User: The target is ThiS, a bacterial sulfur carrier in thiamine biosynthesis. Where does this antibody Fv meet it?

Target sequence: MIIYLNGEEHQIEAGTSLTTLVSGLVADPRGVAIERNRIIVMKSQWDQTILADGDQLEFVQFVGGG

Starting Fv: VH: DVKLQESGGGSVKLGGSLKLSCVVSGFSISLSTLSWVRQTPEKRLELVAVIGPIFDEIYYPDNVKGRFTISRDNAENTLYLQMSSLKSEDTALYYCARIDPTLPKNTYWGQGTSVTVSS VL: DIQLTQSPASLAVSLGQRATISCRASQSLLFDGKNLLHWYQHKPGQPPKLLIKYASTLVSGVPARFSGSGSGTDFTLNIHPVEEEDTATYYCQHHSSIYMTFGGGTKLEIK

The two are predicted to dock like this:
């Protein structure tokens, strides 16, 4: 299925959770925030958030001073 | 069509340097997990370097850390591997690869470029 | 760091028989309900080719005589019946986030 990562098209396995997606894309997920369809998804909700075709995801990493 | 083409391999003496290039087409490298993987003369496959999508996180195994540098040029759709302080155990066929942990079937490899380190 | 141990290092099998290749991980590869273990075929002069994803899922276009099984730390690739074109080196592969490890490889020969 197709999702959008920071505005770019990306293919993933159907039925992928946010936890699984993040684990494949980011080595250190500490300080990472994710918006799904312009709504922040709290880390406690990632396991339960199953991605849908066409989802718009924005990844933001908070690093000091930046 | 997706294509990855390595170049820059050759023979080099112990302690020497070499820069490998991988020109890609058919996908944008900016949000791809891109790797250099080598096949040793003993037919082992070894990760040499990887650069992650999104945040450009970089990983090197201990046996190349401090000697090799992976980088990408998004404008040229080109991945690089700068190798220095080359050792005999660096002799291998070097592959450029897109290995997608989120969709394993979307794995693409180049044909490889050969590096020989001789005394 | 996860170690992948393949056995045997080489295997000679008669045409039409079964080849069995083992991969053992130093710790469980189960993550979010999936075994993050894949199988590759590597023939001389060609790039590696993905055969099996997530321990047991056959990749589209790969012949049905290839199959994978196992979970956690112990995994098996089976080829039955073995064909002439199956002469290759086979690798198990694990990914952890963006980085990956390969097993030591198993060379399959048709005798």
């Amino acid at each position: 299925m197709i999702i959008y990562l920071n505005g770019e098209e990306h293919q993933i396995e159907a039925g992928t959770s946010l936890t699984t997606l993040v684990s494949g894309l980011v080595a250190d997920p500490r300080g990472v925030a994710i918006e799904r369809n312009r709504i922040i998804v709290m880390k406690s909700q990632w396991d339960q958030t199953i991605l849908a075709d066409g989802d718009q995801l924005e990844f933001v990493q908070f690093v000091g001073g930046g | 069509d997706v294509k990855l083409q390595e170049s820059g391999g050759g023979s080099v003496k112990l302690g020497g340097s070499l820069k490998l290039s991988c020109v890609v087409s058919g996908f944008s490298i900016s949000l791809s997990t891109l790797s250099w993987v080598r096949q040793t003369p003993e037919k082992r496959l070894e990760l040499v370097a990887v650069i992650g999508p999104i945040f450009d996180e970089i990983y090197y195994p201990d046996n190349v850390k401090g000697r090799f540098t992976i980088s990408r040029d998004n404008a040229e759709n080109t991945l690089y591997l700068q190798m220095s302080s080359l050792k005999s155990e660096d002799t291998a066929l070097y592959y450029c690869a897109r290995i997608d942990p989120t969709l394993p079937k979307n794995t693409y490899w180049g044909q490889g470029t050969s590096v020989t380190v001789s005394s | 760091d996860i170690q992948l141990t393949q056995s045997p290092a080489s295997l000679a099998v008669s045409l039409g028989q079964r080849a069995t290749i083992s991969c053992r991980a130093s710790q469980s590869l189960l993550f979010d309900g999936k075994n993050l273990l894949h199988w590759y075929q590597h023939k001389p002069g060609q790039p590696p080719k993905l055969l099996i994803k997530y321990a047991s899922t056959l990749v589209s276009g790969v012949p049905a005589r290839f199959s994978g099984s196992g979970s956690g730390t112990d995994f098996t690739l089976n080829i039955h019946p073995v064909e002439e074109e199956d002469t290759a080196t086979y690798y198990c592969q694990h990914h952890s986030s963006i980085y990956m490890t390969f097993g030591g490889g198993t060379k399959l020969e048709i005798k």

Model: The site spans an early strand (E8 to I12), a helix and its following loop (T20 to D28), and nearby strand residues including F59 and Q61. All structures and binding outcomes here come from computation, not measurement. HC and LC mark the antibody's heavy and light chains, each numbered sequentially; unprefixed residues are the target's.

User: Is binding diminished in the HC I54N + LC S97N variant?

Model: Yes, predicted binding is greatly diminished. HC I54, in CDR-H2, rests against L25 and F59, while LC S97, in CDR-L3, hydrogen-bonds to the backbone of S23, V26 and A27. Asparagine may be too polar for the first spot and too large for the second, but the variant has no reliable pose. The starting design remains the incumbent, the best so far.

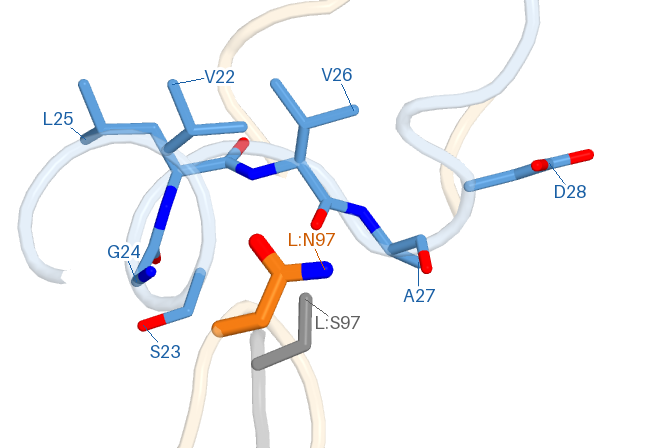
LC S97N near S23, V26 and A27, overlaid on the earlier pose, with the old side chain gray, the new orange and target residues blue. These views use one predicted model apiece and draw its polar contacts as dashes; the discussion ignores those that don't recur across predictions.

User: Tell me what HC I54V + HC D100P does to affinity.

Model: It lowers predicted affinity. Valine shortens the side chain reaching L25 and F59, and proline could distort CDR-H3, where HC D100 grazes H10 and Q11. Without a dependable pose, both explanations are conjecture.

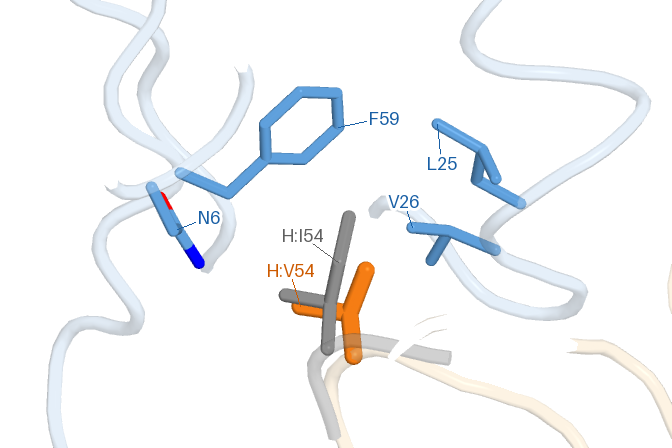
HC I54V near L25 and F59.

User: Is binding worse or better with HC F55Y + HC L103K + LC S97Q?

Model: Much worse, as modelled, with no trustworthy pose. HC F55 lies against V26, V32 and F59 to Q61, a largely hydrophobic patch that may resist a hydroxyl. Lysine puts charge where HC L103 covers Q11 to E13, and glutamine may crowd the backbone that LC S97 bonds to.

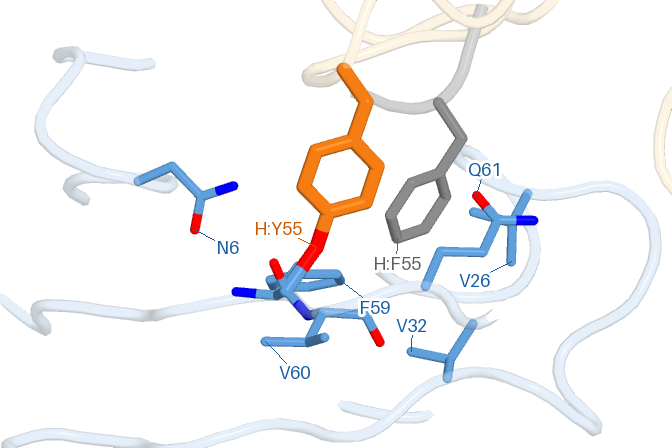
HC F55Y near V26, V32, F59 and Q61.

User: If the incumbent acquires HC T33V + HC L103F, which way would binding move?

Model: Upward, by prediction, so this becomes the incumbent. HC V33, in CDR-H1, brushes G24 and L25, where threonine had no steady contact. HC F103 covers Q11 to E13 as leucine did, with a broader face. LC I98 also gains contact with L25. Added nonpolar contact plausibly helps, though neither substitution can be credited alone.

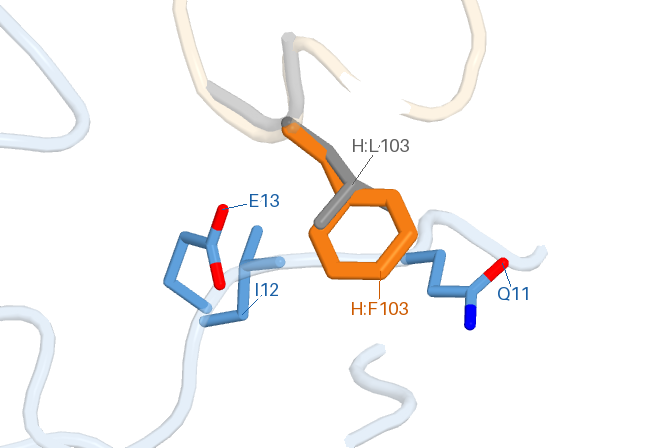
HC L103F beside Q11, I12 and E13.

User: Does HC S30G + HC T102H diminish binding?

Model: No, predicted binding is about the same, and the incumbent stays. Glycine drops the HC S30 hydrogen bond to E8, though the HC S28 backbone gains one. HC T102 bonds to H10 and the E13 backbone while touching L21, G24 and L25; histidine bonds instead to S23 and the T20 backbone. The new bonds may offset the losses.

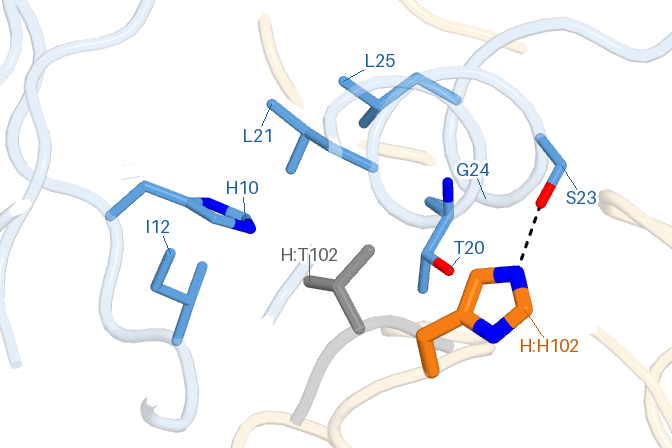
HC T102H among H10, T20, S23 and L25.

User: What does LC S97P + LC I98L do to affinity?

Model: It sharply lowers computed affinity. Proline touches S23 through A27 but, lacking both a hydroxyl and an amide hydrogen, forfeits the serine's hydrogen bonds. LC L98 contacts A27 rather than L25, and HC T102 loses its bonds to H10 and E13. Nonpolar contact seems a poor replacement for this polar network.

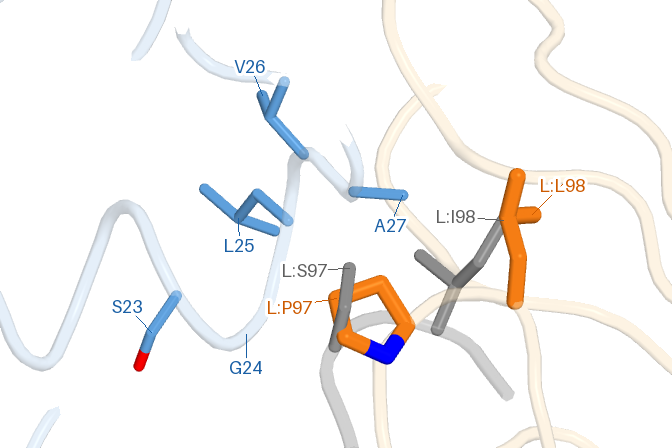
LC S97P + LC I98L along S23 to A27.

User: Is binding worse or better with LC D32F + LC S97Y + LC I98L?

Model: Far worse in the prediction, and no pose is credible. Phenylalanine cannot make the hydrogen bonds that LC D32, in CDR-L1, forms with S17 and T20. Tyrosine may be too bulky to replace LC S97, and leucine may disturb the LC I98 contact with L25.

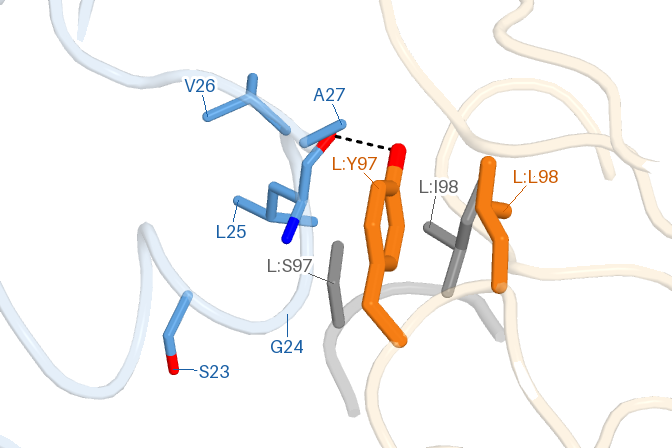
LC S97Y + LC I98L near S23 to A27.

User: Suppose the incumbent acquires HC T102L + HC F103P. Where would binding go?

Model: Downward, the model suggests. HC L102 touches just T20, giving up threonine's bonds to H10 and E13 and its fit against the helix. HC P103 retains E13 but leaves Q11 and I12, and HC N106 loses its bond to Q11. CDR-H3 appears to loosen its hold on the strand.

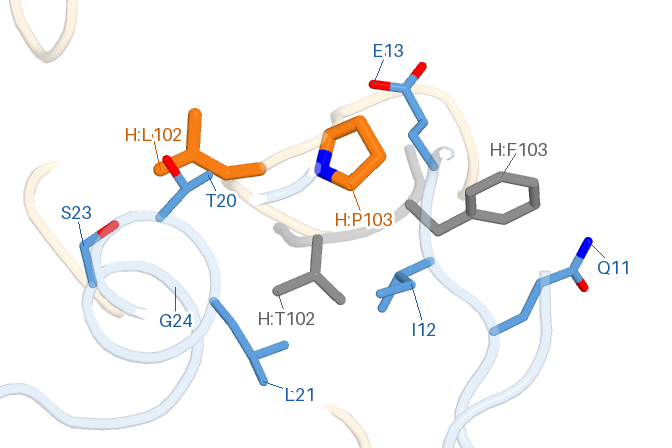
HC T102L + HC F103P near Q11 to E13 and T20.

User: Is binding diminished with HC S28T + HC E57R + LC S97N?

Model: Yes, severely in the prediction, with no reliable pose. In the incumbent, HC S28 bonds to E8, and HC E57 to the backbone of A27 and D28. Threonine keeps a hydroxyl, but arginine reverses the charge and probably cannot reproduce those backbone bonds. Replacing LC S97 may further unsettle the same loop.

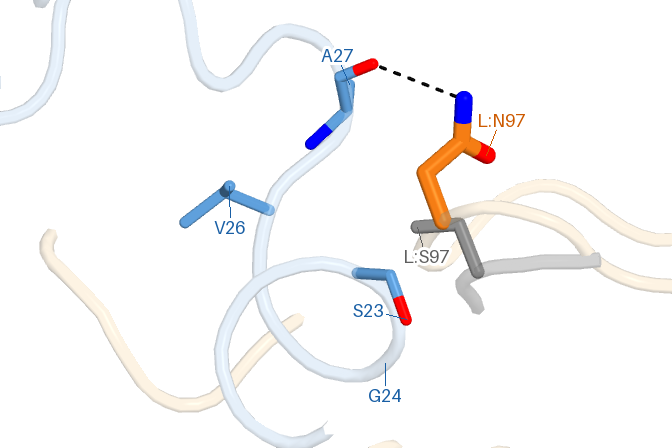
LC S97N near S23, V26 and A27.

User: Tell me how HC T102S + LC F31V + LC D32P affects affinity.

Model: Predicted affinity falls. HC S102 keeps the backbone bond with E13 and touches I12, but loses H10 and the helix, perhaps for want of threonine's methyl. The LC F31 contact with S23 and the LC D32 bonds to S17 and T20 also vanish, leaving the helix less supported.

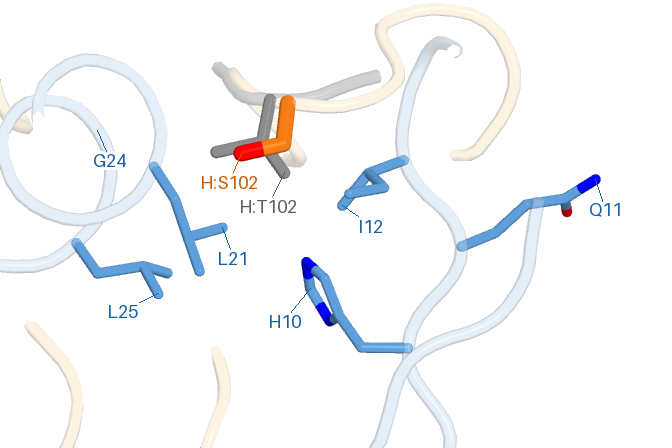
HC T102S near H10, I12, L21 and L25.

User: Worse or better with HC S30R + HC I54W + LC I98L?

Model: Much worse, as computed. HC R30 turns a hydrogen bond with E8 into a salt bridge, and HC W54 reaches L5 and L25 as well as F59. However, LC L98 trades L25 for A27, HC T102 loses H10, G24 and L25, and LC D32 sits near the like-charged D47. Tryptophan's bulk may displace the neighbouring loops, though that is untested alone.

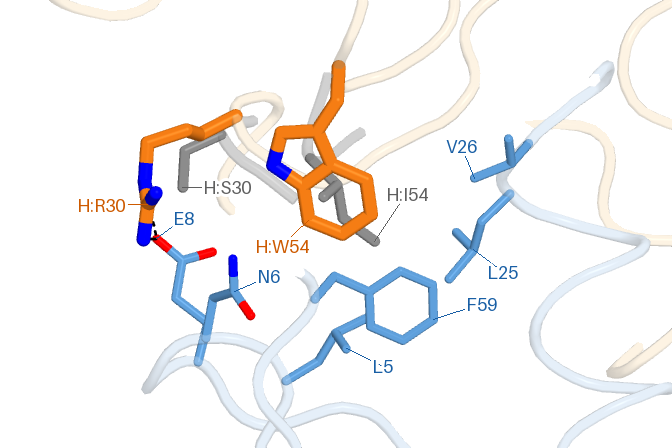
HC I54W + HC S30R near L5, E8, L25 and F59.

User: Were the incumbent to gain HC S30K + HC D100R, which way would binding move?

Model: Steeply downward, by prediction. Lysine could in principle pair with E8, as serine does by hydrogen bonding, while arginine puts a long, oppositely charged side chain where HC D100 skims H10 and Q11. No convincing pose emerges to explain the drop.

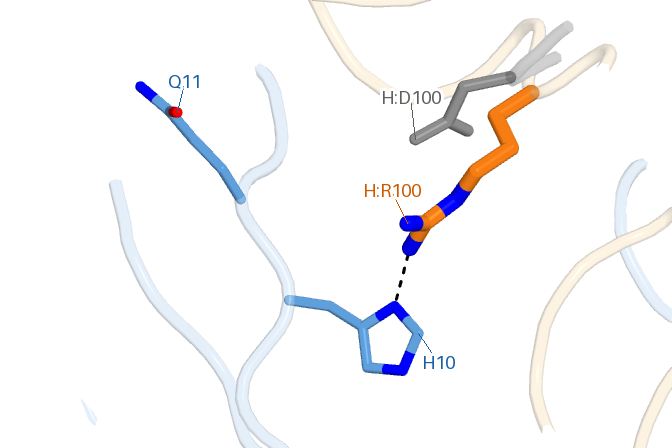
HC D100R near H10 and Q11.

User: Is binding diminished in the HC F103Y + HC N106D variant?

Model: No, predicted binding is enhanced, making this the incumbent. HC Y103 keeps the ring against Q11 to E13, and its hydroxyl may suit that partly polar surface. HC D106 only grazes Q11, where asparagine made a hydrogen bond. The contacts do not clearly explain the gain.

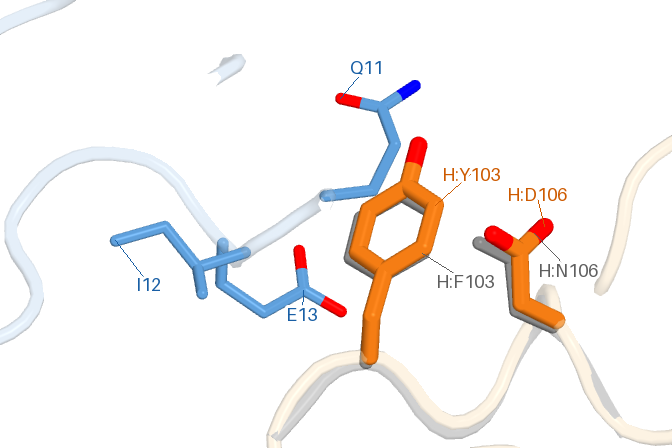
HC F103Y + HC N106D beside Q11 to E13.

User: What does HC P101R + HC Y103F do to affinity?

Model: It greatly lowers modelled affinity. HC P101 touches G24; arginine does too and adds a bond to S23. But HC F103 leaves Q11 and E13 for hydrophobic residues including I3, L5 and L21, while the HC T102 bond to H10 and the HC S30 bond to E8 disappear. Phenylalanine served in an earlier incumbent, so losing proline's rigidity is the likelier cause.

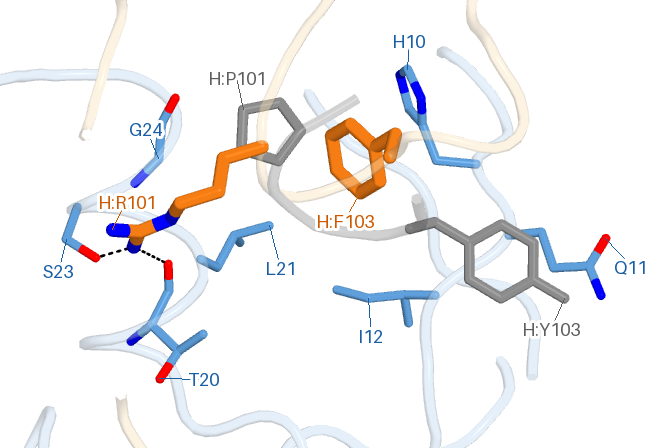
HC Y103F + HC P101R near H10 to I12, S23 and G24.

User: Is binding worse or better with HC L31N + HC F55I?

Model: Neither; the prediction is about level, so the incumbent stands. HC N31 swaps leucine's packing against L5 and E8 for a bond to the L5 backbone. HC I55 keeps V26, V32 and Q61 but loses F59. Meanwhile HC I54 gains L25 and HC D100 bonds to H10, possibly compensating.

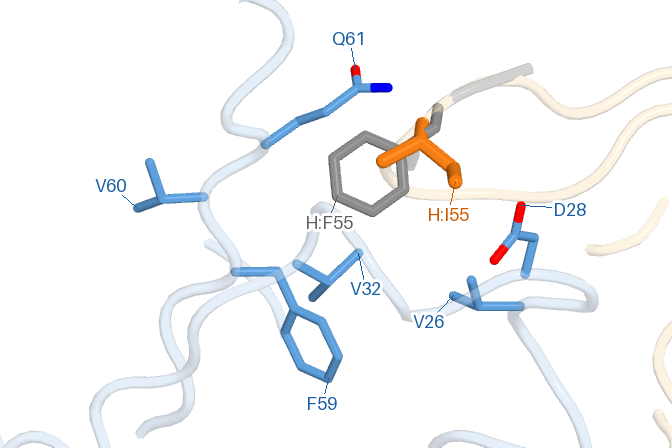
HC F55I near V26, V32, F59 and Q61.

User: If the incumbent acquires HC S30R + HC F55I + LC L30I, which way would binding move?

Model: Upward, the model predicts, and all three carry forward. HC R30 replaces serine's bond to E8 with a salt bridge and also bonds to the N6 backbone. HC I55 keeps V26 and Q61 while losing V32 and F59, and HC D100 bonds to H10. Neither residue at LC 30 makes steady contact. Arginine is a plausible contributor, though its earlier combination fared poorly.

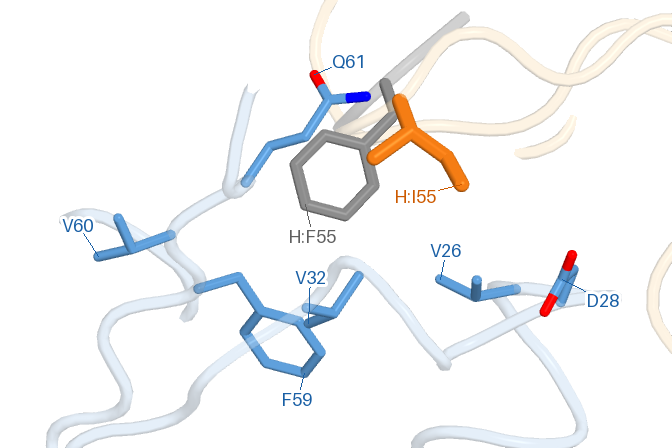
HC F55I beside V26, V32 and Q61.

User: Which design is best overall?

Model: That last variant, predicted to bind far better than the start, with a moderately confident interface. It carries HC S30R + HC T33V + HC F55I + HC L103Y + HC N106D + LC L30I.

Final sequence: VH: DVKLQESGGGSVKLGGSLKLSCVVSGFSIRLSVLSWVRQTPEKRLELVAVIGPIIDEIYYPDNVKGRFTISRDNAENTLYLQMSSLKSEDTALYYCARIDPTYPKDTYWGQGTSVTVSS VL: DIQLTQSPASLAVSLGQRATISCRASQSLIFDGKNLLHWYQHKPGQPPKLLIKYASTLVSGVPARFSGSGSGTDFTLNIHPVEEEDTATYYCQHHSSIYMTFGGGTKLEIK

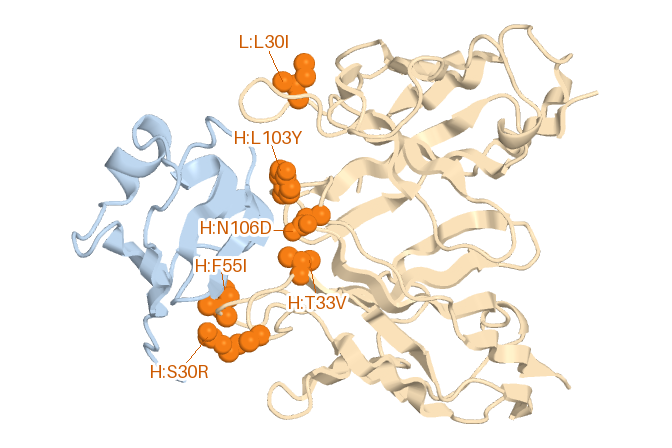
The final complex, with the target pale blue, the binder pale orange and side chains differing from the start as orange spheres.

User: What does this target want from a binder?

Model: The predictions favor an aromatic ring at HC 103 over Q11 to E13, proline at HC 101, and hydrogen bonding from HC 102, where threonine spans strand and helix. They favor arginine at HC 30 facing E8, and moderate hydrophobic side chains on the V26 and F59 patch: isoleucine at HC 54, isoleucine or phenylalanine at HC 55.

They also favor keeping LC S97 and HC E57 against the target's loop backbone, LC D32 at S17 and T20, HC D100 by H10, and LC I98 by L25. Every variant replacing LC S97 or LC I98 is predicted to bind far worse. Because substitutions always come in groups, individual preferences remain inferences, but the pattern argues against crowding that loop, reversing those acidic residues' charge, or accepting extra packing at the cost of hydrogen bonds to the target's backbone.